# Substitutions in a nanobody against an SseB family protein

The target was an SseB family protein from Eubacteriales, and the sequence used may cover just one domain of it.

Target sequence: MQQAKPVRNPELKKAMEEAKKDPGMENSIRLLNEVVKARLLIPVSMDKDPQYDRKLEEVVLEKDTRISFELIKAASGDLYYPVFTDGEEMIKCEIEKDQHSMIVNFDDLAAILLMPQSGIAGFAINPMSDNLCFSKEMVASMKRDMEKEREEKQ

The site combined helices bearing Met25, Ile29, Leu32, Met138 and Ser141, a loop at Pro23, and a strand running from Asn131 to Ser135. The binder was a 122-residue nanobody that reached this surface with its three binding loops, CDR1, CDR2 and CDR3.

Starting nanobody: EVQLVESGGGLVQPGGSLRLSCAASGFTSSIIRMAWYRQAPGKGRELVAGILLLTWINYADSVKGRFTISRDNAKNTLYLQMNSLRPEDTAVYYCAALRPTSSRSGTNYEYWGQGTLVTVSS

Predicted starting complex, target first:
Amino acid sequence: MQQAKPVRNPELKKAMEEAKKDPGMENSIRLLNEVVKARLLIPVSMDKDPQYDRKLEEVVLEKDTRISFELIKAASGDLYYPVFTDGEEMIKCEIEKDQHSMIVNFDDLAAILLMPQSGIAGFAINPMSDNLCFSKEMVASMKRDMEKEREEKQ
Amino acid sequence: EVQLVESGGGLVQPGGSLRLSCAASGFTSSIIRMAWYRQAPGKGRELVAGILLLTWINYADSVKGRFTISRDNAKNTLYLQMNSLRPEDTAVYYCAALRPTSSRSGTNYEYWGQGTLVTVSS
Repeated sequence: MQQAKPVRNPELKKAMEEAKKDPGMENSIRLLNEVVKARLLIPVSMDKDPQYDRKLEEVVLEKDTRISFELIKAASGDLYYPVFTDGEEMIKCEIEKDQHSMIVNFDDLAAILLMPQSGIAGFAINPMSDNLCFSKEMVASMKRDMEKEREEKQ
Repeated sequence: EVQLVESGGGLVQPGGSLRLSCAASGFTSSIIRMAWYRQAPGKGRELVAGILLLTWINYADSVKGRFTISRDNAKNTLYLQMNSLRPEDTAVYYCAALRPTSSRSGTNYEYWGQGTLVTVSS
């Protein structure tokens, strides 16, 4: 069953606005919790066009289709994954509307970013507006803390 | 363990400048927010400027345009450039760091330095 609502992230956007308005410790923590829970859009490129299968009424990828993630470059030369709270934010970054995207959460981003030899410095949420940027080192620290909490609950 | 050590305070005339530094030691990359607070005699501690994550910077209205916060992530050092100083900027300035809670206690860990005195007087 593939029934998904449009990706919008109202709670994360609210937390970002609250932290901008009142940037104390409490709102910073609330914001980080919303980032960890969010479902974000990440633009991707495919080396083979996906096909619409009328029998399945689904988009189907050819076997061995390669998926590549789009990157943005900081002034330092470091590369970041751009991720977006919604499609309107993707448009601001001049990513074409017919560009494919995937839905990723924080665990997915961490997995991609912390792969050995990735060479990517971090990710940026809504880089043409909020521009909330995480380094791979911050992501690694957050993942270690999250794994400890899961182990303590078992 | 974790320590924050401020430096750079002193006596300066109105209109002058100072640059504060906060050296962090015993920290890992888990420090998500660093900030400067100040406390004038007989008053409560107030936020002056902060950095959240890599890119979000905020200032108190009273210092906006005069003070600049920055962070050297490689050295885990926080800076505050204070220009156009006024007598009302006289305070002990504190460096603070937030480590987001992941502990079973649910308590956020805030780390504070001992402070550095800034006196602005003619």

All structures and binding effects described here were computed, and none was measured. Residues are numbered sequentially along each chain, without an antibody numbering scheme. Each trial modified the best design so far, called the current lead, and was compared with it.

## 1. Position 98 in CDR3

Tryptophan in place of Leu98 gave a large predicted loss. The leucine had rested against the target's Met25 and Ile29, whereas the variant could not be placed on the target with confidence. The indole ring was probably too bulky for that spot.

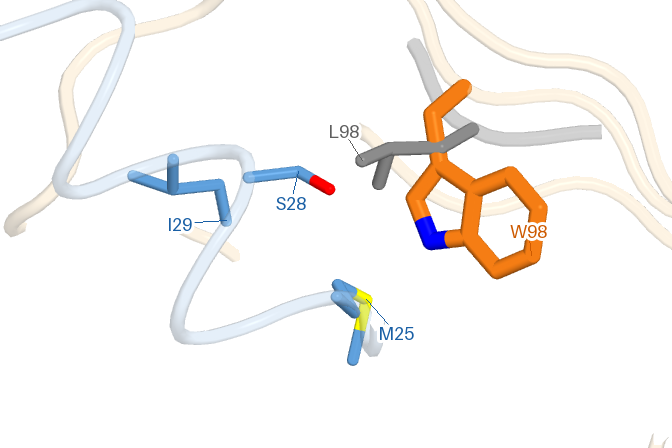
Tryptophan (orange) in place of the binder's Leu98 (gray), with target residues Met25, Ser28 and Ile29 in blue. The close-ups each come from a single predicted structure, whose polar contacts are dashed; the description keeps to bonds found in a majority of the models.

## 2. Position 55 in CDR2

With glycine in place of Thr55, the modelled interface deteriorated sharply. Threonine had hydrogen-bonded to the target backbone at Asn131 and Cys133 and lain against Cys133. No reliable pose emerged for the variant. Glycine has no side chain and makes a loop more flexible, either of which could have loosened the hold on the strand.

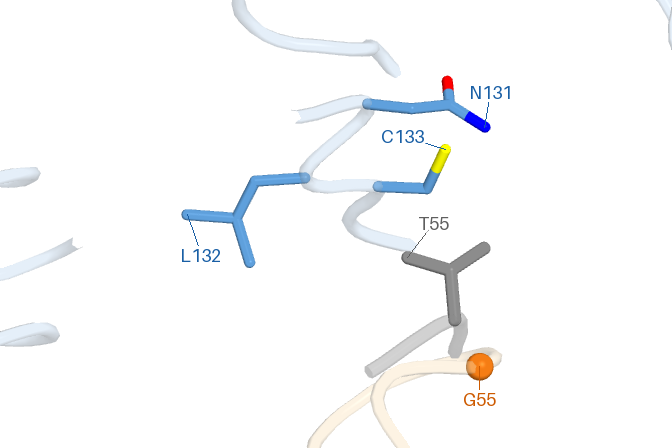
Glycine in place of the binder's Thr55, beside target residues Asn131, Leu132 and Cys133.

## 3. Positions 33 and 56

Isoleucine in place of Arg33, together with arginine in place of Trp56, brought a large predicted loss. Arg33 had hydrogen-bonded to the backbone of target Pro23. Trp56 had nestled among the target's Met16, Lys20, Leu31 and Leu132 and bonded to the backbone of Asp130. A charge may have been unwelcome in that mostly nonpolar patch, but the new pose was uncertain and neither substitution could be blamed alone.

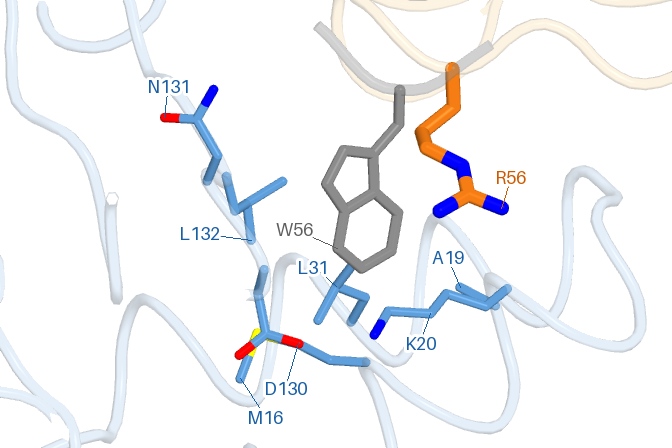
Arginine in place of the binder's Trp56, among target residues including Met16, Lys20, Leu31 and Leu132.

## 4. Positions 54 and 98

Combining asparagine in place of Leu54 with phenylalanine in place of Leu98 made the modelled interface deteriorate severely. Leu54 had touched the target's Tyr80, Cys133, Phe134, Ser135 and Met138, and shared a main-chain hydrogen bond with Cys133. The variant had no dependable binding geometry. Added polarity at 54, added bulk at 98, or both could have been responsible.

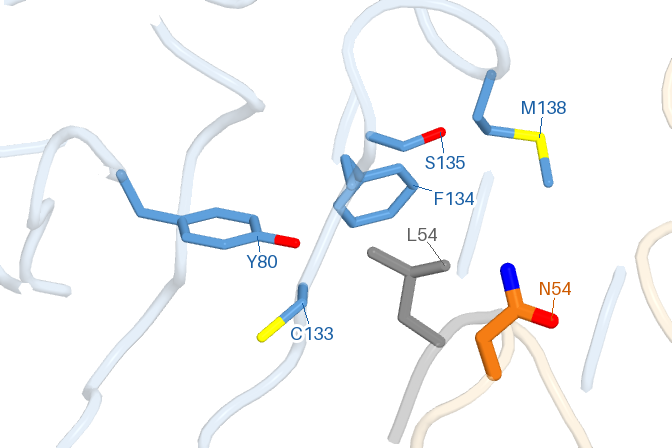
Asparagine in place of the binder's Leu54, with target residues Tyr80, Cys133, Phe134, Ser135 and Met138.

## 5. Positions 30 and 56

A large predicted loss followed from histidine in place of Ser30 and phenylalanine in place of Trp56. The backbone of Ser30 had hydrogen-bonded to target Ser141, and the new complex was too uncertain to interpret. Phenylalanine is aromatic but lacks tryptophan's reach and ring NH. That may have mattered, although its effect was not separated from the histidine's.

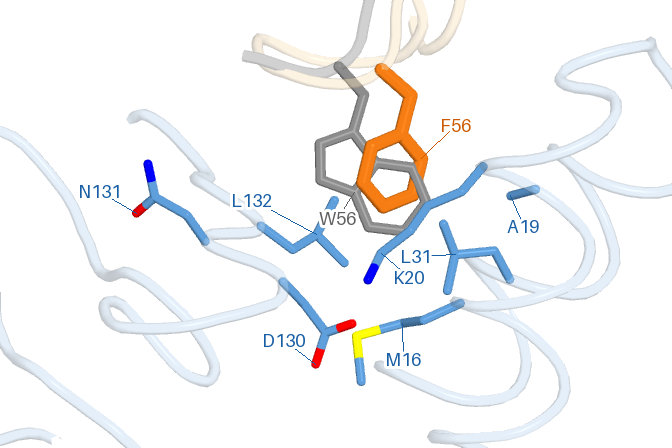
Phenylalanine in place of the binder's Trp56, near target residues including Met16, Leu31, Asp130 and Leu132.

## 6. Position 29 in CDR1

Histidine in place of Ser29 left predicted binding essentially unchanged. A hydrogen bond to target Ser141 gave way to packing against the same residue. New contacts appeared elsewhere, including a salt bridge from binder Arg99 to target Asp145, but they brought no net benefit, and serine was retained.

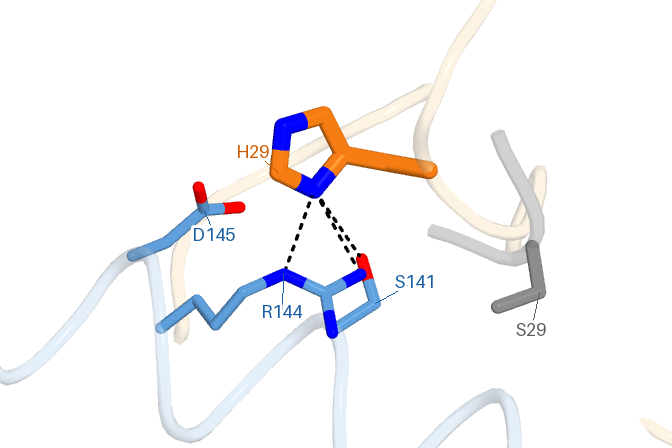
Histidine in place of the binder's Ser29, with the old binder overlaid on the new pose near target Ser141, Arg144 and Asp145.

## 7. Position 56 in CDR2

Isoleucine in place of Trp56 caused a large predicted loss. No trustworthy pose remained, and this time the effect belonged to position 56 alone. Being hydrophobic was evidently not enough: isoleucine probably could not span the patch from target Met16 to Leu132, and its side chain cannot donate a hydrogen bond. The starting design was still the current lead.

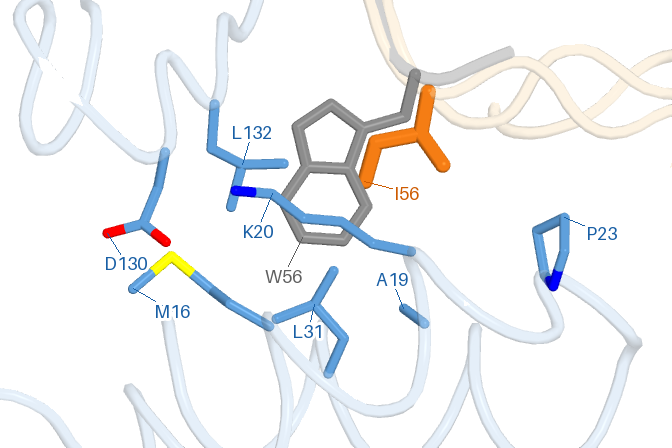
Isoleucine in place of the binder's Trp56, with target residues including Met16, Lys20, Asp130 and Leu132.

## 8. Position 102 in CDR3

With leucine in place of Ser102, the modelled interface improved. Serine had touched only target Glu149. Leucine reached the target's Leu32, Asn33, Met142 and Met146, and its backbone hydrogen-bonded to Asp145. The larger, nonpolar side chain seemed to fill a mostly hydrophobic space between helices. This variant became the current lead.

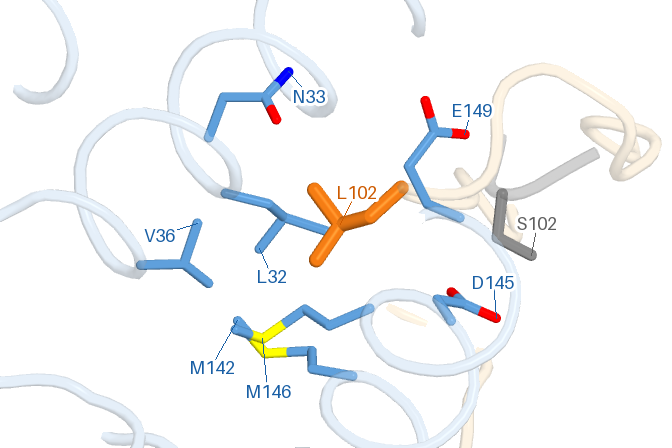
Leucine in place of the binder's Ser102, among target residues including Leu32, Asn33, Met142, Met146 and Glu149.

## 9. Position 104 in CDR3

Threonine in place of Arg104 produced a predicted loss. Arginine had made a backbone hydrogen bond to target Glu149, although it lay near the like charge of target Lys153. Threonine made no lasting contact, while binder Ile32 gained one with target Met142. Relieving the repulsion apparently did not repay what the arginine had contributed.

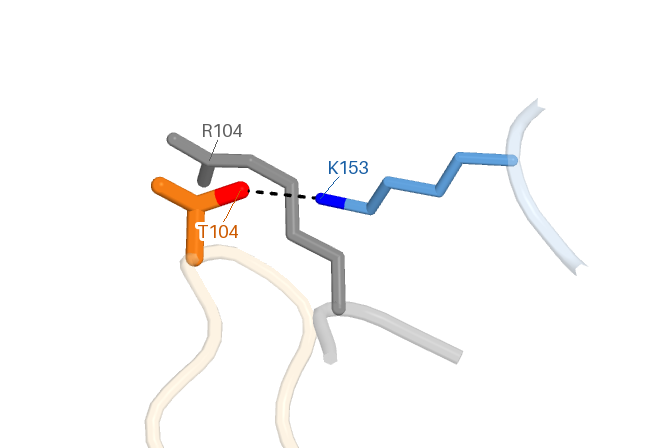
Threonine in place of the binder's Arg104, with the old binder overlaid on the new pose near target Lys153.

## 10. Position 54 in CDR2

Alanine in place of Leu54 made the modelled interface deteriorate greatly. The variant could not be positioned reliably. Alanine can form the same main-chain hydrogen bond as leucine, so the result suggested that the side chain's packing around target Tyr80, Phe134 and Met138 was needed to seat the loop.

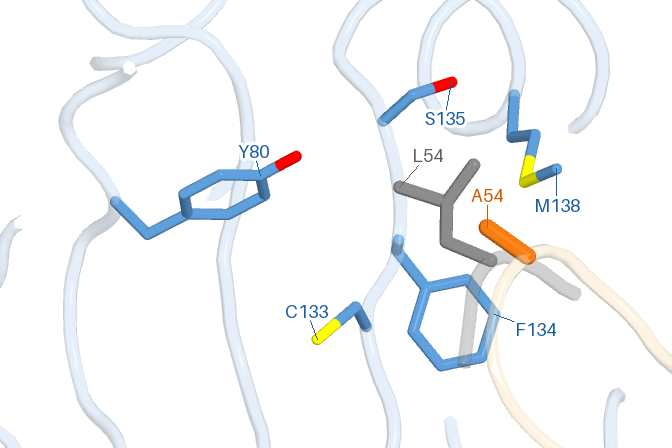
Alanine in place of the binder's Leu54, facing target residues Tyr80, Cys133, Phe134, Ser135 and Met138.

## 11. Position 33 in CDR1

Asparagine in place of Arg33 led to a predicted loss. The hydrogen bond to the backbone of target Pro23 was exchanged for one to target Ser28. Binder Pro100 gained contact with target Ile29, but binder Leu54 lost its contacts with target Tyr80 and Ser135 and its main-chain bond to Cys133. The cost may therefore have arisen in the neighbouring loop.

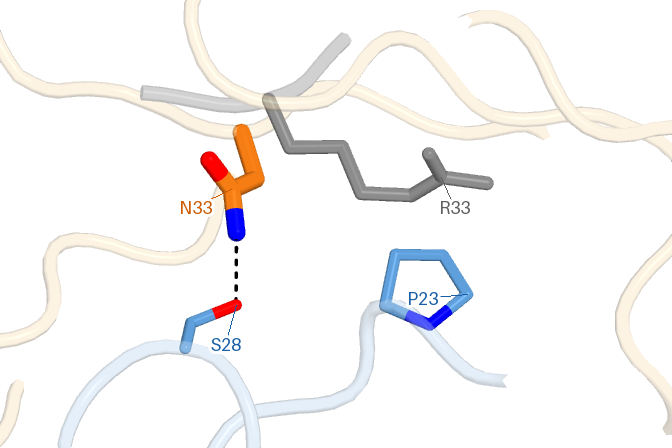
Asparagine in place of the binder's Arg33, near target residues Pro23 and Ser28.

## 12. Positions 30 and 100

Glycine in place of Ser30 and valine in place of Pro100 together gave a predicted gain. In the current lead, Ser30 had only grazed target Ser141, whereas glycine formed a backbone hydrogen bond to it. Valine kept proline's contact with target Leu32 and added Ile29, and binder Ser29 gained a hydrogen bond to target Arg144. Both substitutions relax backbone constraints, which may have let the loops settle, but neither was tested alone. Both were carried forward.

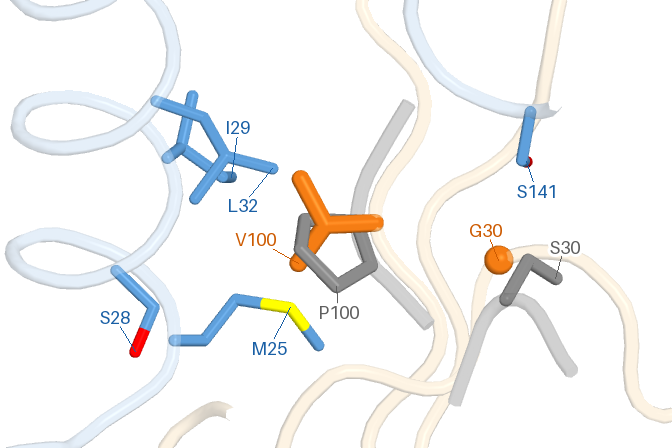
Valine in place of the binder's Pro100 and glycine in place of its Ser30, with target residues including Ile29, Leu32 and Ser141.

## 13. Position 33 in CDR1

With glutamate in place of Arg33, the modelled interface improved. Arginine's contacts with target Pro23 were replaced by a hydrogen bond to target Ser28. The binder's Ile32, Leu47 and Leu52 gained packing against the target's Met138, Pro23 and Ser28, respectively. Meanwhile, binder Trp56 drew away from target Ala19, and binder Val100 from target Ile29 and Leu32.

Asparagine had also bonded to target Ser28, so that bond alone could not explain the gain. One possibility is that a negative charge suited the nearby start of a target helix, where backbone NH groups tend to be exposed. Glutamate joined the current lead.

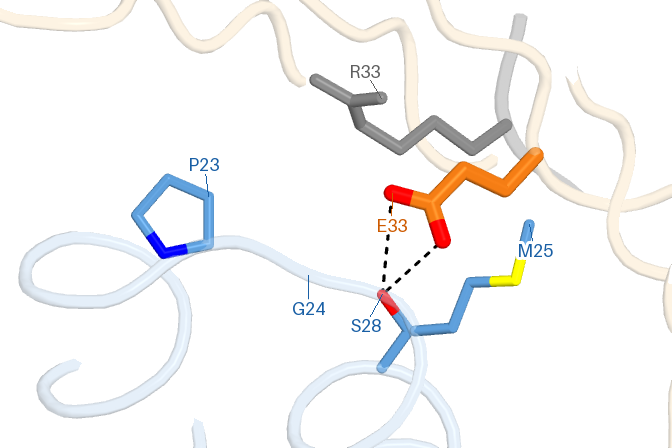
Glutamate in place of the binder's Arg33, beside target residues Pro23, Gly24, Met25 and Ser28.

## 14. Position 33 in CDR1

Glycine in place of Glu33 resulted in a large predicted loss. The hydrogen bond to target Ser28 vanished with no stable contact to replace it, and binder Arg104 no longer lay against target Ile29. This suggested that glutamate had contributed something of its own, beyond removing arginine's bulk and charge.

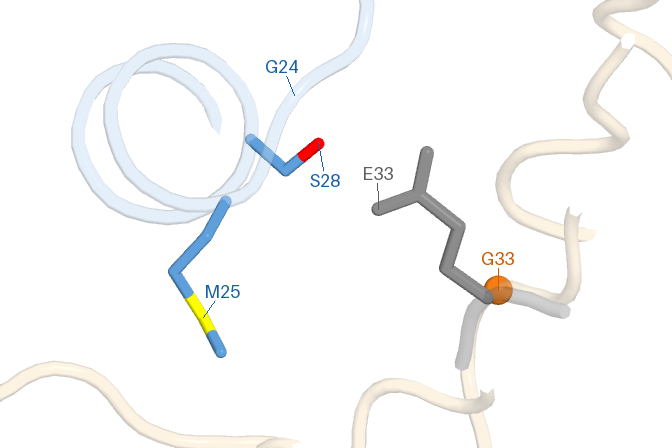
Glycine in place of the binder's Glu33, near target residues Gly24, Met25 and Ser28.

## 15. Position 103 in CDR3

When lysine stood in place of Ser103, the modelled interface deteriorated. Serine had scarcely reached target Glu149, while lysine formed a salt bridge with target Glu152, and binder Leu102 added packing against target Asp145. However, binder Leu53 lost touch with target Leu32, and binder Arg104 with target Ile29. Salt bridges compete with water, and this one was probably worth less than the lost packing.

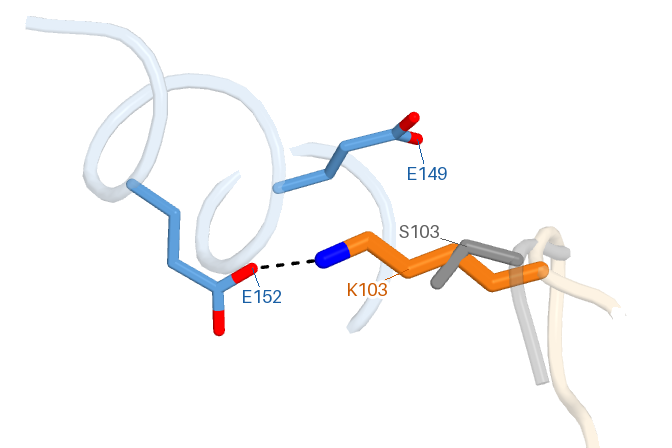
Lysine in place of the binder's Ser103, with target residues Glu149 and Glu152.

## 16. Position 98 in CDR3

Tryptophan in place of Leu98, now tried in the updated lead, again gave a large predicted loss. The ring touched the target's Gly24 and Met25, where leucine had touched Met25 and Ile29. Binder Gly30 lost its bond to target Ser141, and binder Ile32 parted from target Leu32 and Met138. New contacts by the binder's Ile31 and Leu52 did not compensate. The bulky ring appeared to disturb the fit as far away as CDR1.

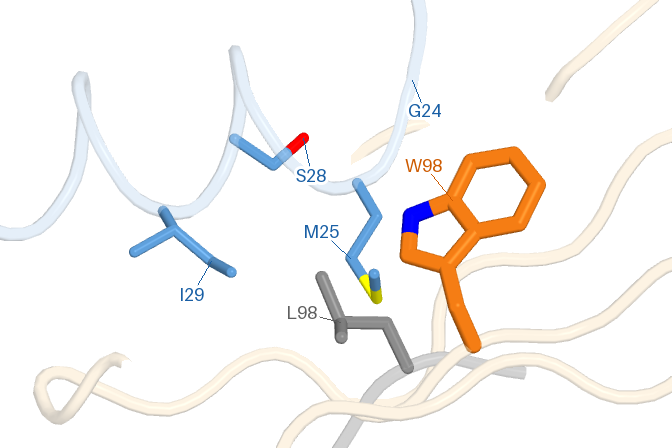
Tryptophan in place of the binder's Leu98, beside target residues Gly24, Met25, Ser28 and Ile29.

## 17. Position 54 in CDR2

Asparagine in place of Leu54, this time alone, made the modelled interface deteriorate sharply. Asparagine held none of leucine's contacts around the target strand. Packing by the binder's Ile32 and Val100 shifted, and its Leu52 and Leu53 lost contact with target Ser28 and Leu32, respectively. Because asparagine is fairly close to leucine in shape, its polarity was the likely problem.

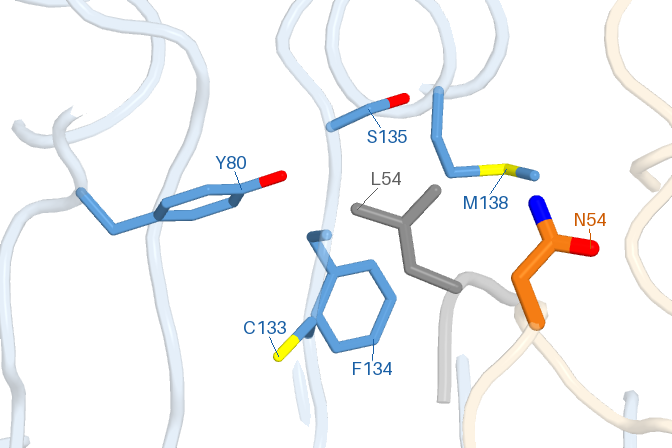
Asparagine in place of the binder's Leu54, near target residues Tyr80, Cys133, Phe134, Ser135 and Met138.

## The resulting design and the target's preferences

The best design was the one from trial 13. It carried glycine in place of Ser30, glutamate in place of Arg33, valine in place of Pro100 and leucine in place of Ser102. It showed a large predicted gain over the start, and its interface was modelled with confidence.

Final nanobody: EVQLVESGGGLVQPGGSLRLSCAASGFTSGIIEMAWYRQAPGKGRELVAGILLLTWINYADSVKGRFTISRDNAKNTLYLQMNSLRPEDTAVYYCAALRVTLSRSGTNYEYWGQGTLVTVSS

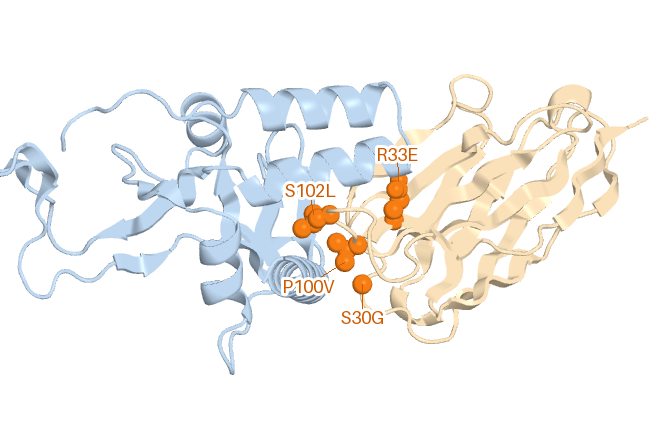
The final complex, with the target in pale blue, the binder in pale orange and the side chains that differ from the start as orange spheres.

The predictions favored a binder anchored by CDR2 along the target strand, with a sizeable nonpolar leucine at position 54, a hydrogen-bonding threonine at 55 and tryptophan's broad ring at 56. In CDR3 they favored leucine at 98, against target Met25 and Ile29, leucine at 102 between the target helices, and arginine over threonine at 104. In CDR1, glutamate facing target Ser28 was the best residue tried at 33. Glycine at binder position 30 and valine at 100 were supported only as a pair.

The predictions argued against shrinking the CDR2 anchors, making binder position 54 polar, crowding 98 with tryptophan, or putting asparagine or glycine at 33. They also disfavored lysine at 103, where a new salt bridge came with the loss of nonpolar packing elsewhere.